# Minibinder mutations at the interface with Hippea PtsN

The target is the putative PTS IIA-like nitrogen-regulatory protein PtsN from Hippea.

Target sequence: MKENRITDFINTVKLNINCKEKFECLKKMAEYLAKENNLNSEDVFSLLMAREKFGSTAVGGYFALPHAKMDSLSKLICGIFTTEEPIDFGSLDGVPSQIFLVVLAPSSKPSILLKALAKAAKIFKDNQLKERIISEKDKEKVIEFIKNKEEELKKG

Starting binder sequence: MPLSPAEQERANRARAIRPMLDIGSDPRFWQLDANSDEAFRRFEASLSPEGQRKVAFIRKYFI

The two are predicted to dock like this:
């Protein structure tokens, strides 16, 4: 319908999170996402951690895609996060992660998770976009940057 | 030197990134209803055998 952009599902934005290591950062992201969406923080963290332990969701170039399926959801829920410091998230390129798109998807709709992750991978391949987001302090501008990039890719 | 099973699994997970970028290069991908599981399944079924293998690889190793 009208909700075709990944930004239509981002309802949580927290910039410059103060965390030092992978699972500490993931816990804070889970807490923020759960609070904004009236979810149980421990449930969200457990699901994200379980997926992460099977293999890193870092896709390289300072970007990671923590994700999980969750039985209680009927639609995608996304949060965009940056950290104060680059975090070793286990990327094969050896580059730490500093931008995170956390994606929770309904267990009943597994294909929309794959679609969201593939969109995000394509959007966040753009290094200039990532540099602007890492240095940005305005949540609304971060959303606008992502939205504009997605519109560019859609046209082309 | 052959990779151990664990090393091969890590390599496969990293290799899922390229297929994700590839399906994002198809213009039809960006037109799909974001909330429709069925729309994506139809898109997947419309791909060449190679395209279908890319989606299957993502499902197996990154999802």
């Amino acid at each position: 319908m009208k909700e075709n952009r990944i930004t239509d599902f981002i309802n949580t934005v927290k910039l410059n999170i103060n965390c030092k290591e992978k699972f500490e950062c993931l816990k804070k992201m889970a807490e923020y996402l759960a609070k904004e969406n009236n979810l149980n923080s421990e449930d969200v963290f457990s699901l994200l951690m379980a997926r992460e332990k099977f293999g890193s969701t870092a896709v390289g170039g300072y970007f990671a895609l923590p994700h999980a399926k969750m039985d209680s959801l009927s639609k995608l829920i996304c949060g965009i996060f940056t950290t104060e410091e680059p975090i070793d998230f286990g990327s094969l390129d050896g580059v730490p992660s500093q931008i995170f798109l956390v994606v929770l998807a309904p267990s009943s709709k597994p294909s929309i998770l794959l679609k969201a992750l593939a969109k995000a991978a394509k959007i966040f391949k753009d290094n200039q976009l990532k540099e602007r987001i890492i240095s940005e302090k305005d949540k609304e501008k971060v959303i606008e940057f992502i939205k504009n990039k997605e519109e560019e890719l859609k046209k082309g | 030197m052959p990779l151990s099973p664990a090393e091969q699994e890590r390599a496969n997970r990293a290799r899922a990134i390229r297929p994700m970028l590839d399906i994002g290069s198809d213009p039809r991908f960006w037109q799909l209803d974001a909330n429709s599981d069925e729309a994506f399944r139809r898109f997947e079924a419309s791909l060449s055998p190679e395209g279908q293998r890319k989606v299957a690889f993502i499902r197996k190793y990154f999802i």

All structures and binding changes described here are computational predictions, not experimental observations.

## The edge of binder helix 3

Glutamate in place of binder Arg41 has no predicted effect on binding. Either side chain only grazes target Ser111, which may explain why reversing the charge matters so little.

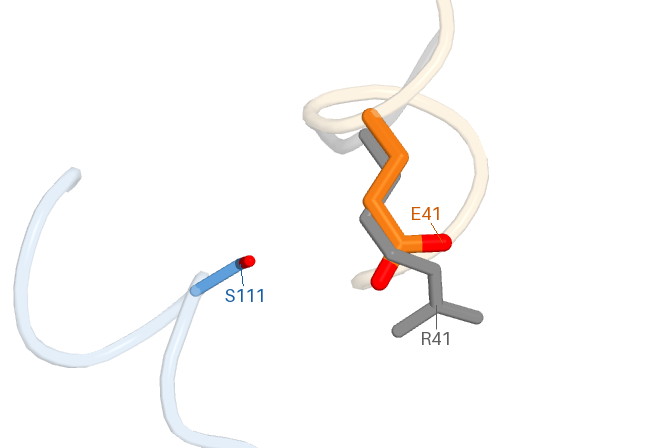
Glutamate in place of Arg41 near target Ser111, with the old side chain gray, the new one orange and target residues blue. Throughout, dashed lines are the polar contacts of just the one model drawn; the text counts only contacts that most of the models share.

With alanine in place of binder Arg42, the computed affinity is about the same. Neither residue keeps contact with the target, although the backbone of binder Ala34 loses its hydrogen bond to target Asn4.

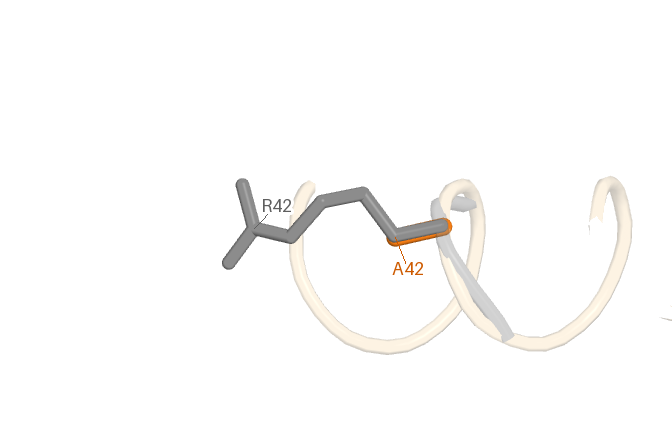
Alanine in place of Arg42, with no target residue near enough to draw.

If the binder takes leucine in place of Arg41, the complex is predicted to form about as readily. Leucine also just brushes target Ser111, so its hydrophobic surface has little to pack against. None of these mutations is retained.

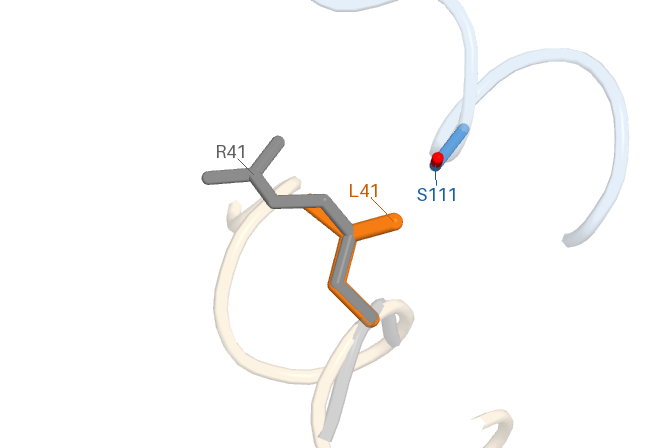
Leucine in place of Arg41, near target Ser111.

## The face around target Ala118

The mutant with leucine in place of Phe29 and alanine in place of Arg42 shows essentially unchanged modelled binding, and is set aside. Leu29 still packs against target Lys115 and Lys119 but no longer reaches Ala118, so the aromatic ring appears dispensable.

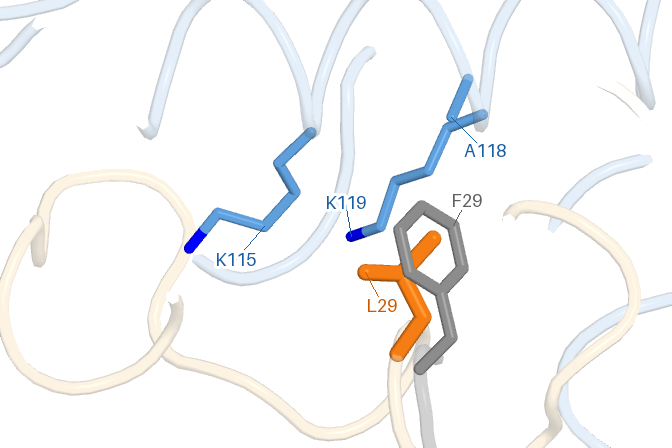
Leucine in place of Phe29, with target Lys115, Ala118 and Lys119.

Phenylalanine in place of Met20, together with asparagine in place of Asp37, is expected to weaken binding greatly, and the pair is dropped. Phe20 adds target Leu65 and Leu114 to methionine's contacts, but neighboring binder Leu21 loses its packing on target Ala121, Lys122 and Lys125. Asn37 gives up aspartate's hydrogen bonds to the target backbone at Ser111 and Ile112. These lie at the start of a helix, where exposed amide groups suit a negative charge. Either mutation could be responsible.

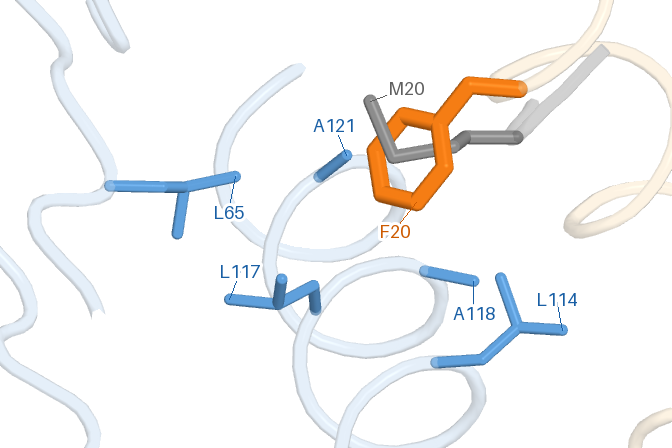
Phenylalanine in place of Met20, among target Leu65, Leu114, Leu117, Ala118 and Ala121.

Alanine in place of Gly24, combined with leucine in place of Phe29, is predicted to be favorable. Glycine scarcely touches target Lys122, whereas alanine packs against both it and Ala118, the residue that Leu29 leaves. The methyl group plausibly fills a small gap and steadies helix 1, though it is not tested alone. This mutant becomes the parent sequence.

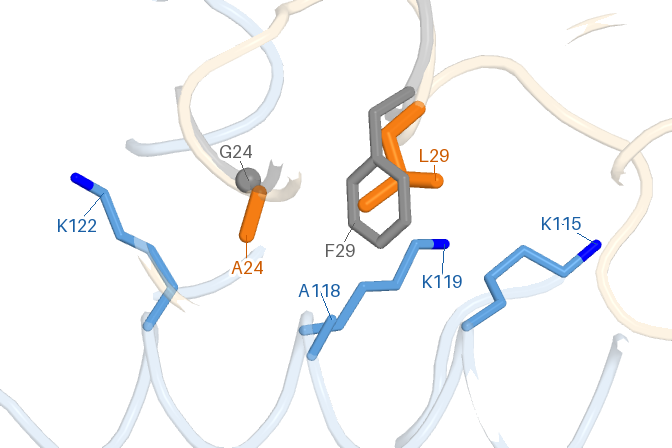
Alanine in place of Gly24 and leucine in place of Phe29, with target Lys115, Ala118, Lys119 and Lys122.

## The binder's C-terminus and helices 2 and 3

With isoleucine in place of Gln31 and tryptophan in place of Phe62, the predicted affinity is about the same, and the parent sequence stands. Residue 31 remains peripheral. Trp62 keeps the backbone hydrogen bonds to target Arg51 and His67 and packs on Thr57 and His67, but loses Val59, Leu65 and Leu117. A different large ring seems tolerable here.

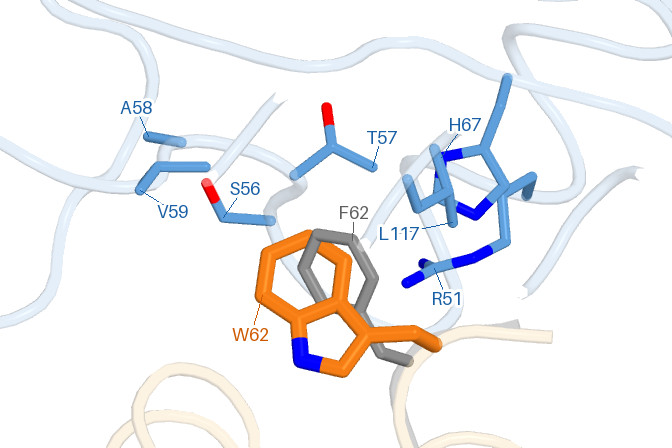
Tryptophan in place of Phe62, with target Arg51, Thr57, Val59, His67 and Leu117.

If the binder takes lysine in place of Phe40 and glutamate in place of Ile63, the complex is predicted to form far less readily, and the pair is rejected. Phe40 packs on target Ser111, Leu114 and Lys115, and Ile63 on Leu113 and Leu114. The mutant docks differently, with neither new residue in steady contact. Charges probably suit this leucine patch poorly, but the two effects cannot be separated.

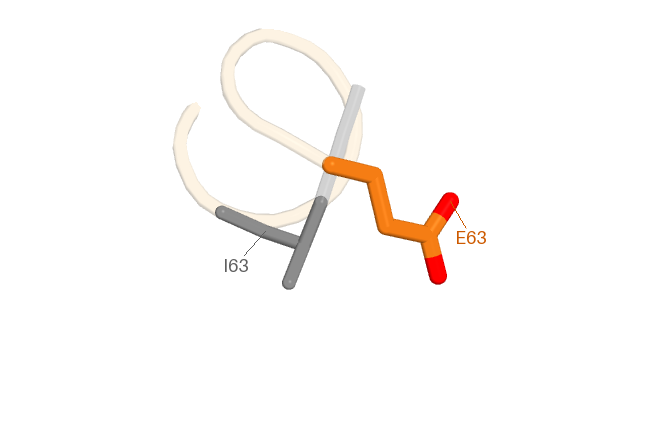
Glutamate in place of Ile63, with the old binder laid onto the new pose and no target residue near enough to draw.

The mutant with asparagine in place of Phe62 shows sharply reduced modelled binding and is discarded. Its backbone still hydrogen-bonds to target Arg51 and His67, but all packing on Thr57, Val59, Leu65, His67 and Leu117 disappears. Taken with the tryptophan mutant, this suggests that the site needs a large nonpolar side chain.

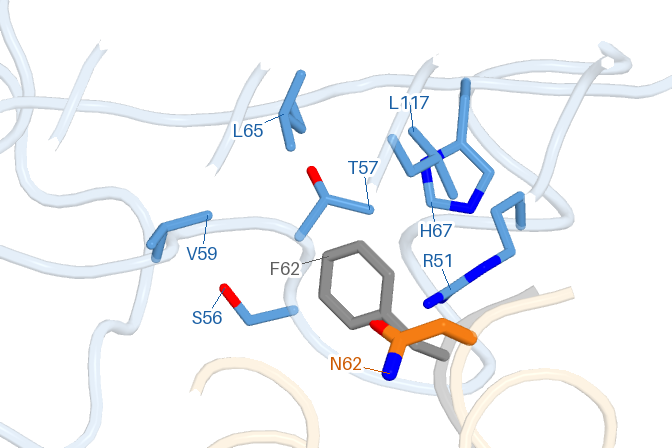
Asparagine in place of Phe62, with target Arg51, Thr57, Val59, Leu65, His67 and Leu117.

Serine in place of Phe40 is expected to improve binding, and it enters the parent sequence. Serine gives up the ring's contact with target Leu114, but packs on Ser111 and Ile112 and hydrogen-bonds to Ser111 and Lys115. The backbones of binder Leu29 and Leu32 also gain hydrogen bonds to target Lys119. A small hydroxyl group apparently suits this polar rim of the leucine patch.

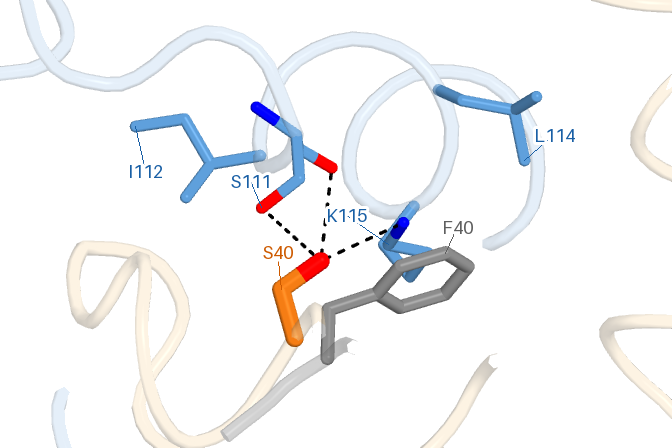
Serine in place of Phe40, with target Ser111, Ile112, Leu114 and Lys115.

## Binder helices 1 and 2 and their surroundings

Methionine in place of Ile17, with phenylalanine in place of Ala24, is predicted to be strongly unfavorable, and neither is kept. Residue 17 still packs on target Val59, and residue 24 on Ala118 and Lys122. However, binder Leu29 and Gln31 lose their hydrogen bonds to target Lys119 and Lys154. A ring may crowd a space that fits alanine, although the methionine could also contribute.

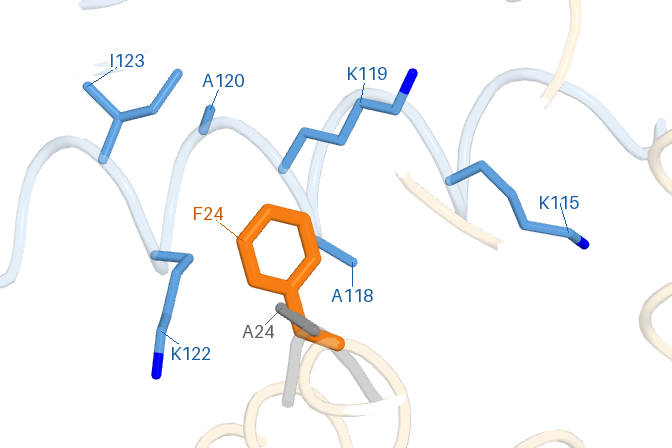
Phenylalanine in place of Ala24, with target Lys115, Ala118, Lys119 and Lys122.

With phenylalanine in place of Gln31 and arginine in place of Asp33, the computed affinity is much lower, so the parent sequence is unchanged. In the parent, Gln31 hydrogen-bonds to the backbone of target Lys154, and Asp33 to target Asn4. The mutant's placement is too uncertain to assign contacts. Losing those bonds, or adding positive charge near a lysine-rich surface, are only possible explanations.

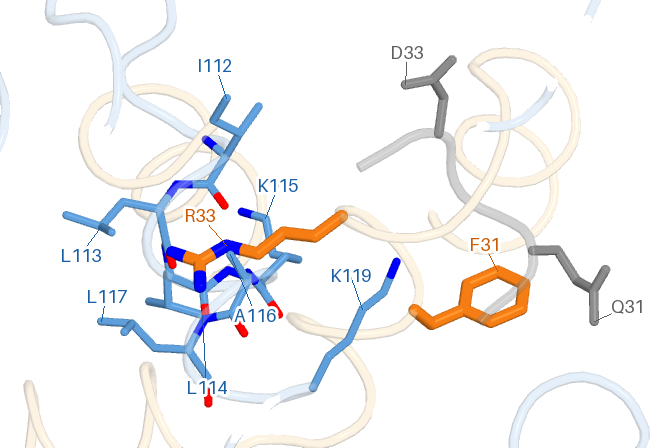
Phenylalanine in place of Gln31 and arginine in place of Asp33, laid onto the earlier pose near target Ile112, Lys115 and Lys119.

If the binder takes asparagine in place of Pro19 and phenylalanine in place of Ser40, the complex is predicted to form more readily, and this mutant becomes the parent sequence. Phe40 recovers its packing on target Ser111, Leu114 and Lys115. Binder Arg13 leaves the like-charged target Arg51 and hydrogen-bonds to the backbone of Gly90, while binder Arg10 packs on target Leu92.

Only Asn19 distinguishes this mutant from the earlier parent carrying Ala24, Leu29 and Phe40, which it also surpasses in the predictions. Neither residue at position 19 makes steady target contact, so removing proline may act indirectly by relaxing helix 1. Serine is not tested alongside Asn19.

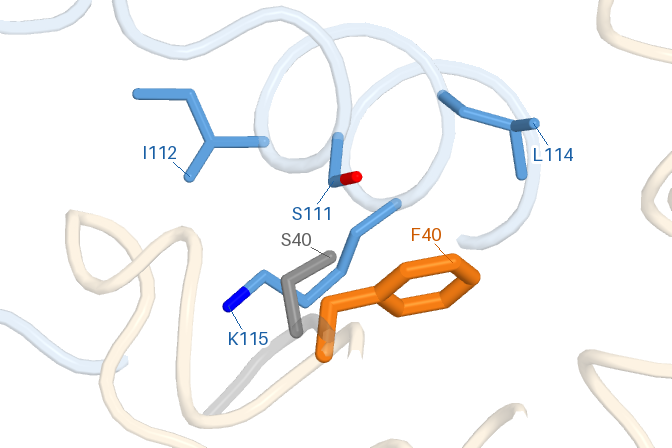
Phenylalanine in place of Ser40, with target Ser111, Ile112, Leu114 and Lys115.

## The margins of the interface

The mutant with arginine in place of Glu9 and histidine in place of Phe57 shows little change in modelled binding and is not adopted. Glu9 only skims target Phe54, Gly55 and Ser56, while Arg9 and both residues at position 57 lack steady contact, leaving little to gain or lose.

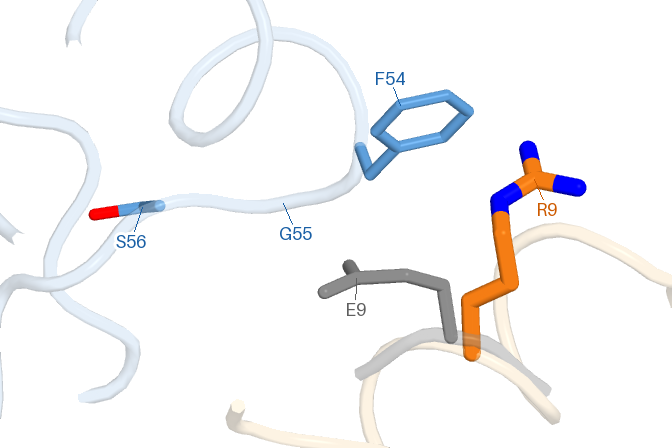
Arginine in place of Glu9, near target Phe54, Gly55 and Ser56.

Phenylalanine in place of Leu21 is expected to leave binding much as it is, and leucine stays. The ring keeps target Ala121 and Lys125 and trades Lys122 for Val59. Binder Phe62 meanwhile loses its own contact with that valine, so the packing seems merely redistributed.

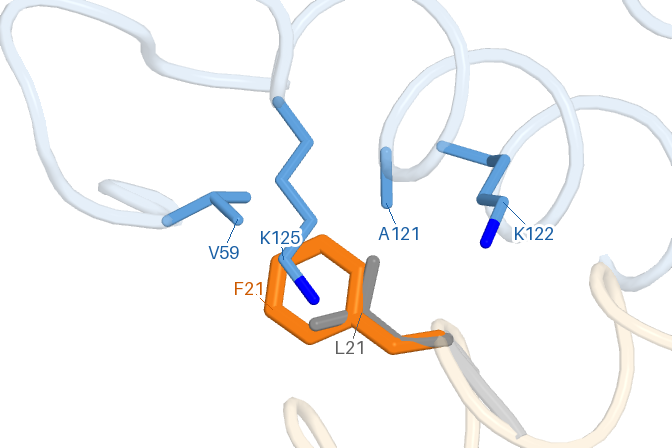
Phenylalanine in place of Leu21, with target Val59, Ala121, Lys122 and Lys125.

Aspartate in place of Asn35, with glutamate in place of Asp37, has no appreciable predicted effect, and the pair is not carried forward. Asp35 forms a salt bridge with target Lys109 but loses asparagine's contacts with Ser74 and Lys75. Glu37 preserves the hydrogen bonds to the target backbone at Ser111 and Ile112, suggesting that either acid can cap this helix.

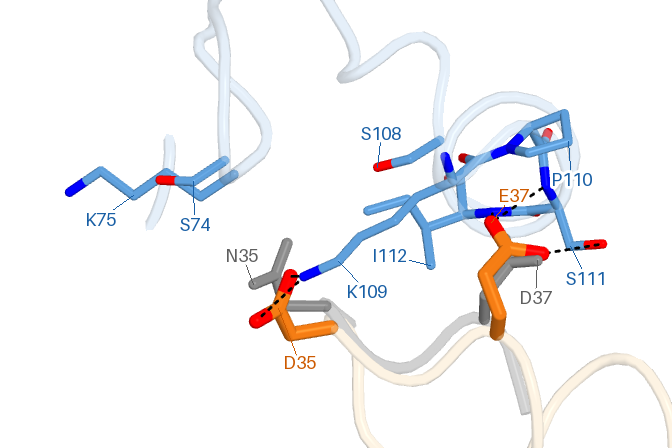
Aspartate in place of Asn35 and glutamate in place of Asp37, with target Ser74, Lys75, Lys109, Ser111 and Ile112.

With arginine in place of Glu9 alone, the predicted affinity is again about the same, and the parent sequence is retained. The faint contact with target Phe54, Gly55 and Ser56 vanishes, apparently at no cost.

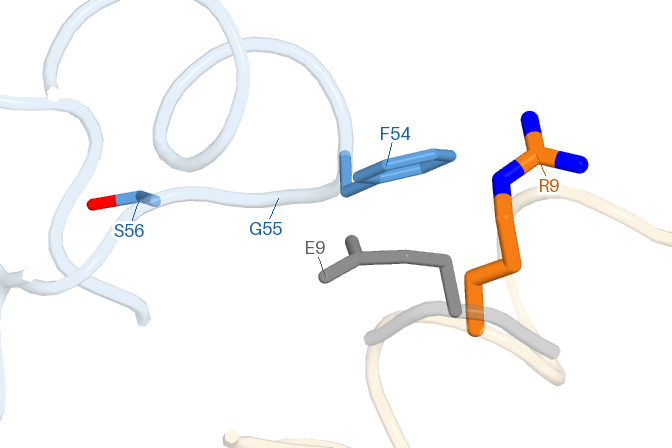
Arginine in place of Glu9 as a single mutation, near target Phe54, Gly55 and Ser56.

## The interface as a whole

The best design has asparagine in place of Pro19, alanine in place of Gly24 and leucine in place of Phe29. It is predicted to bind far better than the starting binder, with a confidently modelled interface.

Its sequence is: MPLSPAEQERANRARAIRNMLDIASDPRLWQLDANSDEAFRRFEASLSPEGQRKVAFIRKYFI

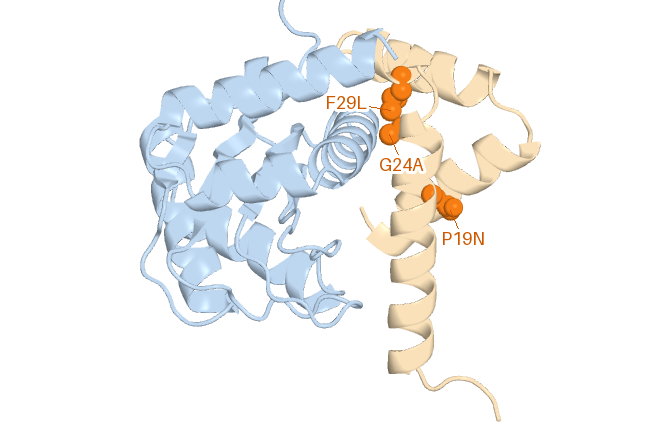
The final complex, with the target pale blue, the binder pale orange and the side chains that differ from the start as orange spheres.

The predictions favor nonpolar packing along the target helix from Leu113 to Lys122. Binder Met20, Leu21, Ala24 and Leu29 cover this face, with room for a ring at 21 but probably only a small residue at 24. Binder Trp30, never varied, extends the contact to target Leu153 and Lys154. At the binder's C-terminus, they favor a large aromatic at 62, beside target Thr57 and His67, and a hydrophobic residue at 63.

Among polar contacts, they favor an acid at binder position 37 to meet the target backbone at Ser111 and Ile112. Position 40 accepts either a packing ring or a hydrogen-bonding serine, and position 19 does better with asparagine than proline. Binder positions 9, 41, 42 and 57 offer little leverage.

The clearest change to avoid is a small polar residue at 62. Paired mutations also argue, less specifically, against charges at 40 and 63, rings at 20 and 24, a neutral residue at 37, and phenylalanine at 31 with arginine at 33.